The target was the chaperone NapD.

Target sequence: MNKENLIDKNIQDWHVVGLIVQGNPQKMAAIQTALLEIEHTEIPTFDEKNGKLVVVMQSHDQHILLNNMESVNNIDGVVNVSLIYHEQDEKKK

Starting binder sequence: EDEKGVLFYRPDEPRSVLVVLDGENVDVYTNLTKEEIEEIFRRYEILYVSRPNPYYVVLRRKN

Backbone model:
Amino acid sequence: MNKENLIDKNIQDWHVVGLIVQGNPQKMAAIQTALLEIEHTEIPTFDEKNGKLVVVMQSHDQHILLNNMESVNNIDGVVNVSLIYHEQDEKKK
Amino acid sequence: EDEKGVLFYRPDEPRSVLVVLDGENVDVYTNLTKEEIEEIFRRYEILYVSRPNPYYVVLRRKN
Repeated sequence: MNKENLIDKNIQDWHVVGLIVQGNPQKMAAIQTALLEIEHTEIPTFDEKNGKLVVVMQSHDQHILLNNMESVNNIDGVVNVSLIYHEQDEKKK
Repeated sequence: EDEKGVLFYRPDEPRSVLVVLDGENVDVYTNLTKEEIEEIFRRYEILYVSRPNPYYVVLRRKN
């Protein structure tokens, strides 16, 4: 019986991306709401006045992550999405 | 003046990235040295360390 933290240790890969999202400053509340509805998505910091957000997305599945990143471009008020950080946390095999 | 930042940092990885939101500017710094990271922690206070894995640190400029 394994007594370690059981945060789904059977998941072998974990992907983390950091994004810069630029959008209409007057739509920031709606943009943030839409972003936070995306699974495993956080907004560490933002500047509402200037329409800038730092967004972190994570997933165990690369295809889910890519789809989620693309969906950000479809959020009303989002003007630009830039990938600035990517990390893959692999278990050694 | 309202400098906010996120440091994407793992102590055992060379892929550090600092993002600073400074007014209309977004500054992105890559390939940070250990000395540069130490200087960041002298200038900025840590507001939050990501959980469950510490992939990023939220920063605010010290007074």

Every structure and binding outcome described here was predicted by computation, and none was measured.

## Round 1: G5K and V19Y

The predicted effect of G5K and V19Y on affinity was severely detrimental. In the starting binder, G5 on the first strand only grazed target T45, while V19 on the second strand rested against target I20 and I84. The variant could not be placed reliably on NapD. A tyrosine may have been too bulky for that aliphatic patch, but neither swap was tested alone. The starting design remained the incumbent.

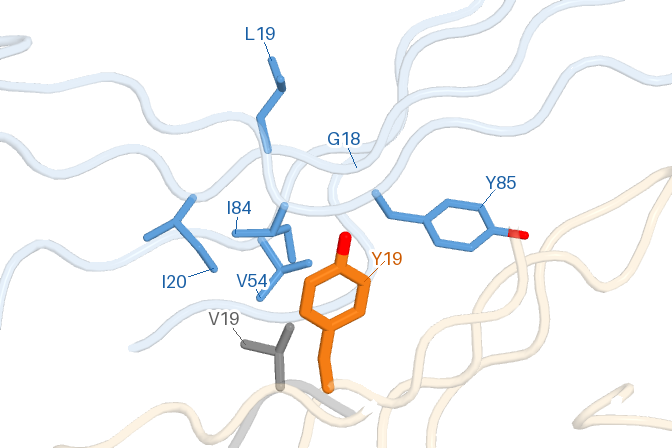
V19Y overlaid on the earlier pose near target I20, V54 and I84, with the old side chain gray, the new one orange and target residues blue. Dashes in these pictures mark polar contacts in a single prediction; the text follows the consensus of the predictions, so the two can differ.

## Round 2: V6W and Y48H

The expected consequence of V6W and Y48H was greatly weakened binding. Binder V6 had nestled against target P44, T45 and V54, whereas binder Y48, on the fourth strand, had no persistent contact. No dependable complex emerged, and both swaps were dropped. Crowding by the large indole ring was a plausible cause, although an effect of H48 on the binder's fold could not be excluded.

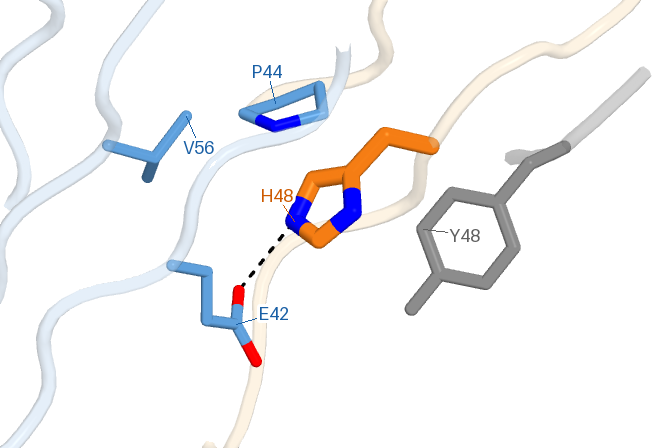
Y48H, shown with target E42, P44 and V56.

## Round 3: E13R

Introducing E13R into the binder sharply lowered its predicted affinity. The loop residue E13 had lain close to target E87, so reversing its charge might have turned repulsion into attraction. Yet the variant had no convincing binding geometry, a result the earlier contacts did not explain. The incumbent stood.

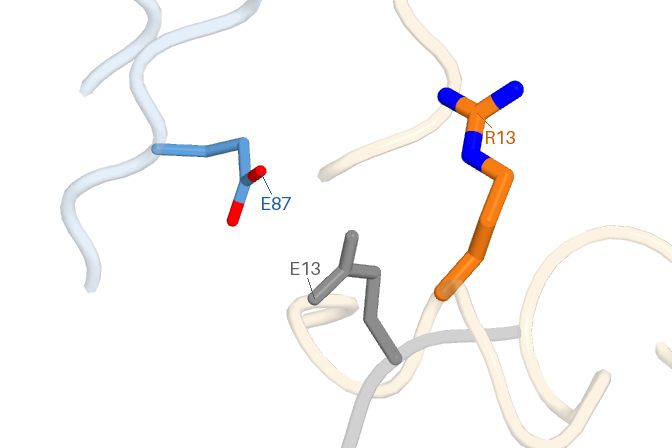
E13R overlaid on the earlier pose beside target E87.

## Round 4: N53P

With N53P, the binder was predicted to bind the target more readily. N53 had made no lasting contact from its loop, but the proline lay against target W14, and neighbouring binder P54 gained contacts with target V16 and Q58. Meanwhile, binder Y55 left target W14, binder V6 left target T45, and binder E13 no longer sat near target E87.

Proline offers a nonpolar ring suited to an aromatic face and also restricts the backbone, so it may have both supplied a contact and settled the loop. This variant became the incumbent.

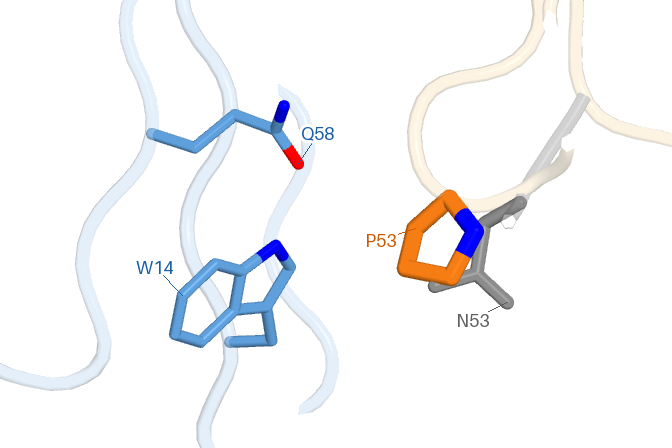
N53P, shown with target W14 and Q58.

## Round 5: E24S

When E24S was introduced, modelled binding weakened drastically. Binder E24, in a loop, had only brushed target N50 and K52, yet the serine variant found no reliable position on the target. Such faint contacts did not account for so large a loss. The swap was discarded.

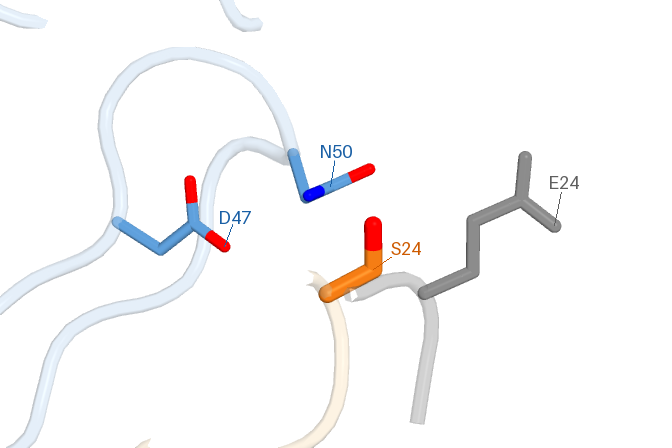
E24S overlaid on the earlier pose near target D47 and N50.

## Round 6: E24L

For E24L, essentially no effect on affinity was expected. Leucine skimmed target N50 and K52 just as glutamate had. Because a nonpolar side chain served equally well, the negative charge at binder position 24 appeared dispensable, despite the nearby lysine. The incumbent kept E24.

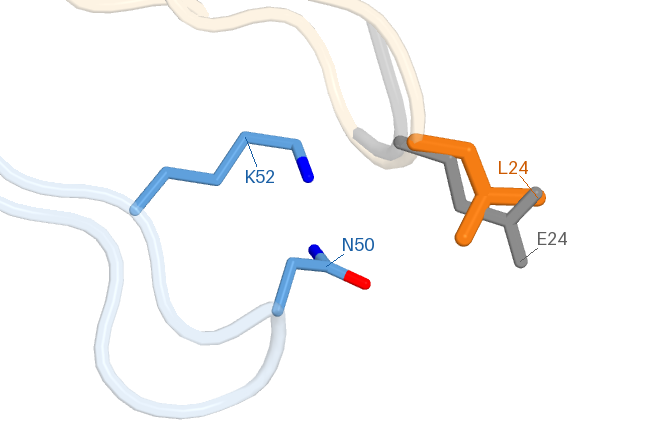
E24L, shown with target N50 and K52.

## Round 7: R10N

The computed consequence of R10N was preserved binding. From its loop, binder R10 had leaned on target E87 and formed salt bridges with target E87 and D89. Asparagine gave up those ion pairs but stayed against E87 and formed a hydrogen bond to it. Exposed salt bridges often contribute little net energy because water competes for the charges, which may be why a neutral polar group sufficed. R10 was retained.

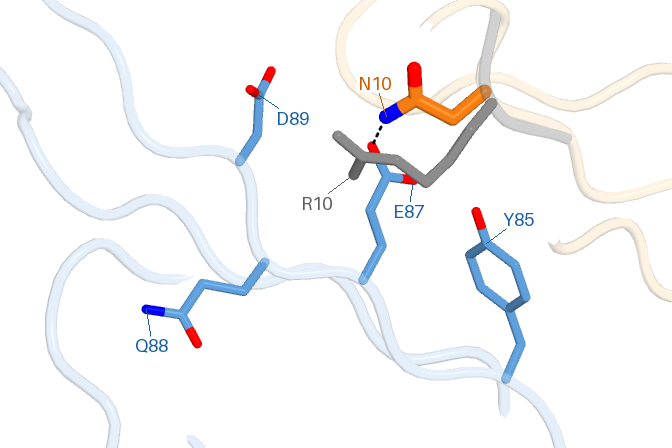
R10N, shown with target Y85, E87, Q88 and D89.

## Round 8: V6F

Introducing V6F greatly lowered the binder's predicted affinity. In the incumbent, V6 on the first strand sat against target V54; with phenylalanine there, no trustworthy arrangement of the complex was found. This lone swap suggested that the site had room for a compact branched side chain but not an aromatic ring, in keeping with the V6W variant of round 2. Valine stayed.

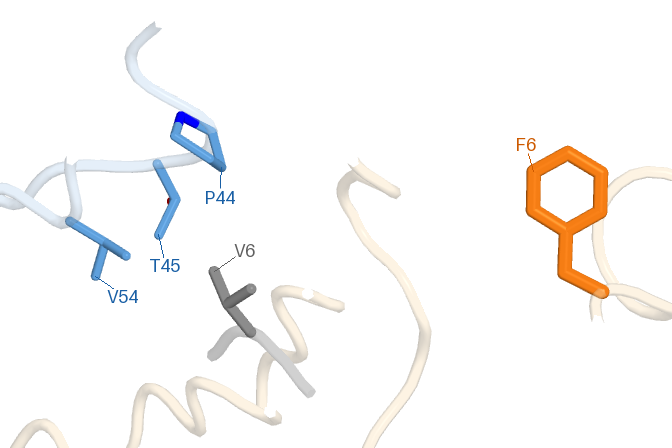
V6F overlaid on the earlier pose near target P44, T45 and V54.

## Round 9: E24Q

Carrying E24Q, the binder was expected to bind much as before. Glutamine kept the shape of glutamate without its charge and still only grazed target N50 and K52. Elsewhere, binder V6 regained target T45, while binder R10 settled against target D89 and formed a hydrogen bond to the backbone of target Q88. These additions brought no clear advantage, and the swap was not kept.

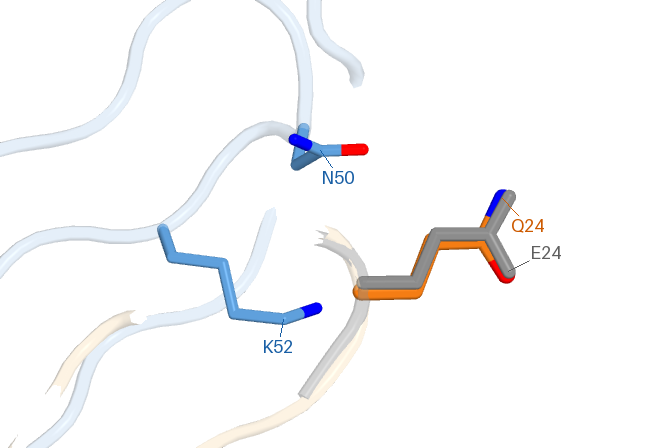
E24Q, shown with target N50 and K52.

## Round 10: E24D

When E24D was introduced, predicted binding stayed about the same. The shorter acid made the same glancing approach to target N50 and K52. With leucine, glutamine and aspartate all tolerated, neither lost charge nor modest shortening readily explained the serine result. The incumbent was unchanged.

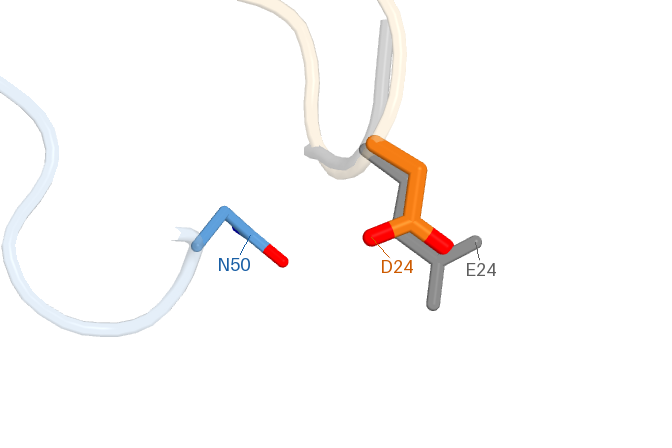
E24D, shown with target N50.

## Round 11: G5A and E24D

The expected effect of G5A with E24D on affinity was negligible. Alanine lost the faint contact that binder G5 had made with target T45, while binder V6 picked up target P44 and T45. Binder D24 remained at the fringe of target N50 and K52. The first strand thus seemed not to require glycine at position 5, but neither swap was carried forward.

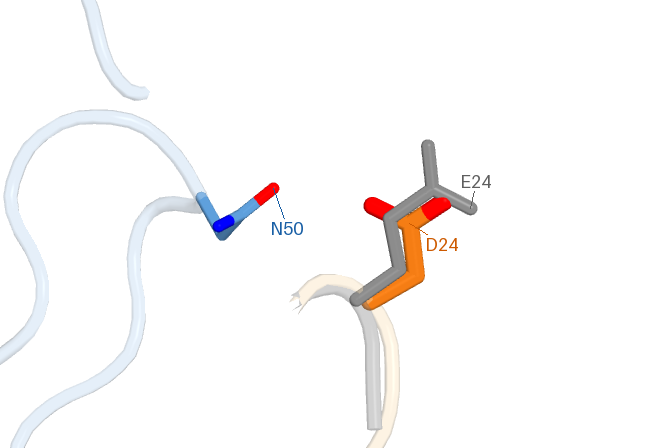
E24D in the paired variant, shown with target N50.

## Round 12: F8I

The predicted consequence of F8I was much weaker binding. From the first strand, binder F8 had spread across a hydrophobic surface formed by target G18, V54, V56, I84 and Y85. Isoleucine reached only Y85. Binder V19 gained a contact with target V54, but binder P53 lost target W14.

Having no side chain, target G18 probably left a hollow among its larger neighbours that a phenyl ring could fill and the shorter, branched isoleucine could not. Hydrophobic character alone appeared insufficient, and F8 was retained.

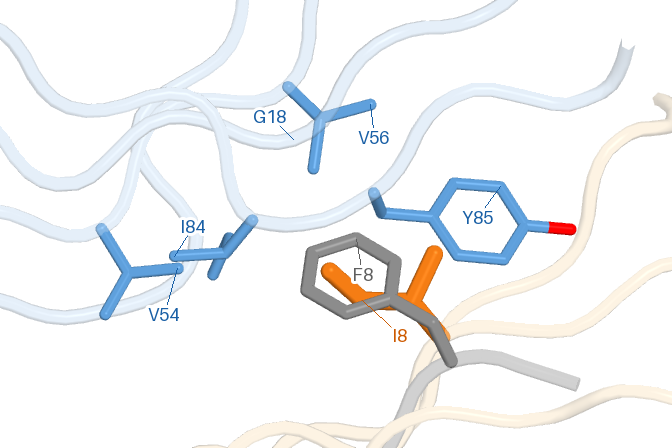
F8I, shown with target G18, V54, V56, I84 and Y85.

## Round 13: E13R

Introducing E13R into the incumbent raised its predicted affinity. Binder E13 had no persistent target contact in this design, whereas arginine formed a salt bridge with target E87. Binder V6 also recovered target T45. A long, positive side chain plausibly suited this acidic stretch of NapD, and the variant became the incumbent.

The same swap had fared very badly in round 3, and the two backgrounds differed only by N53P. Its benefit therefore depended on that proline, perhaps because a better seated binder could exploit the charge, although the contacts did not establish a mechanism.

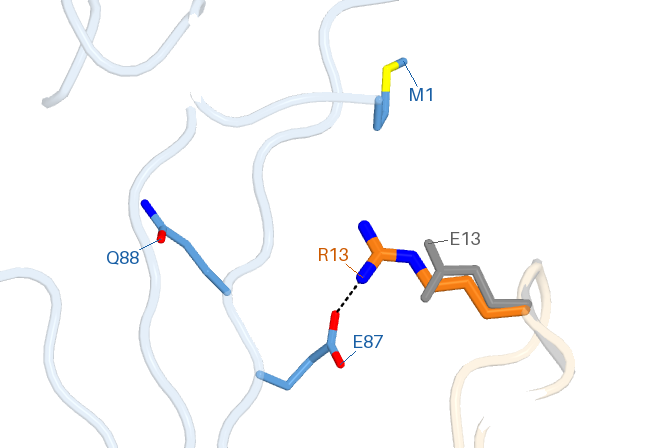
E13R, shown with target M1, E87 and Q88.

## Round 14: G5T and R13K

With G5T and R13K, the binder was predicted to bind about as readily as before. Threonine lost the slight contact of binder G5 with target T45. Lysine preserved the salt bridge to target E87, lay against that residue and formed a hydrogen bond to the backbone of target Q88. Either basic side chain seemed workable at position 13, though the paired swaps could have masked each other. Neither was adopted.

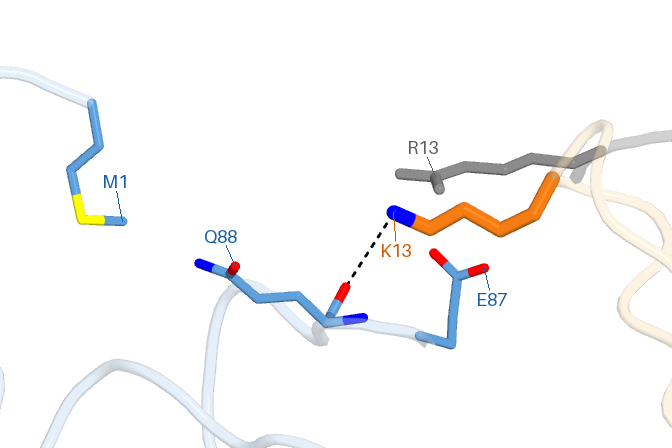
R13K, shown with target M1, E87 and Q88.

## Round 15: D12E

When D12E was introduced, computed binding hardly changed. Neither acid at this binder loop position engaged the target consistently. The salt bridge between binder R13 and target E87 disappeared without an evident penalty, which cautioned against crediting the gain in round 13 wholly to that ion pair. The incumbent kept D12.

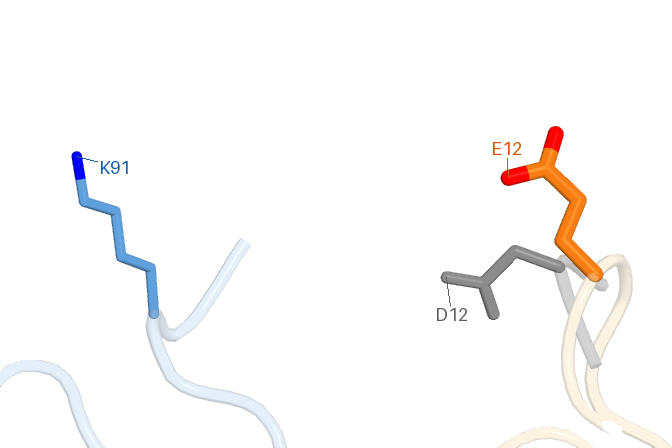
D12E, shown with target K91.

## Round 16: E1S and T30Y

The predicted effect of E1S and T30Y on affinity was beneficial. At the binder's amino terminus, neither glutamate nor serine made a lasting contact. On its third strand, T30 had also lacked one, while tyrosine just reached target I84. The ring may have extended the hydrophobic interface, or removing a negative charge may have helped, but the contacts explained little and neither swap was isolated. Both were carried forward.

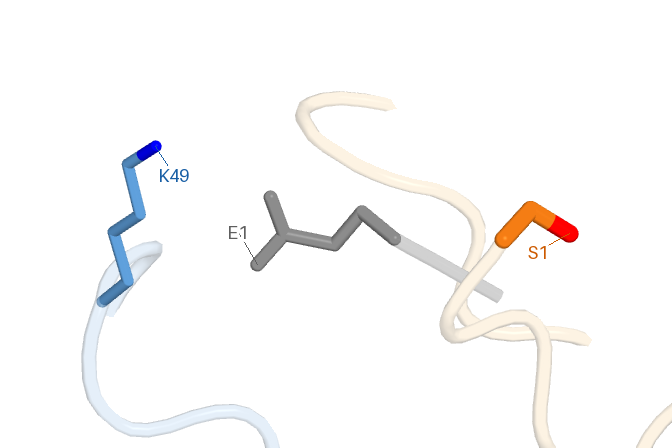
E1S, shown with target K49.

## What the predictions favored

The best design combined E1S, E13R, T30Y and N53P, and its predicted binding was far better than that of the starting design.

Final binder sequence: SDEKGVLFYRPDRPRSVLVVLDGENVDVYYNLTKEEIEEIFRRYEILYVSRPPPYYVVLRRKN

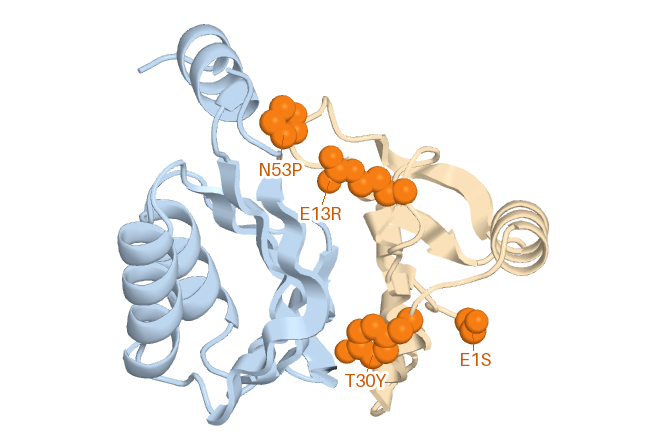
The whole final complex, with the target pale blue, the binder pale orange and side chains that differ from the start as orange spheres.

The final interface was modelled with confidence and centred on the hydrophobic face of NapD's strands. There the predictions favored phenylalanine at binder position 8, over target G18, and a compact valine at position 6, against target V54. Binder V17, V19, L21, V26 and V28 covered the surrounding surface, including target I20, F46, I84 and Y85, although none was varied alone. Binder Y56 and V58 lay against target P44, and hydrogen bonds joined binder K4, G23 and Y56 to target F46, N50 and E42, respectively.

Around this core, the predictions favored proline at binder position 53, beside target W14, and, with that proline present, a basic residue at position 13 near target E87. Binder S1 and Y30 were favored as a pair, and position 10 accepted arginine or asparagine. The predictions argued against an aromatic ring at binder position 6, isoleucine at 8, serine at 24, and the combination of G5K with V19Y.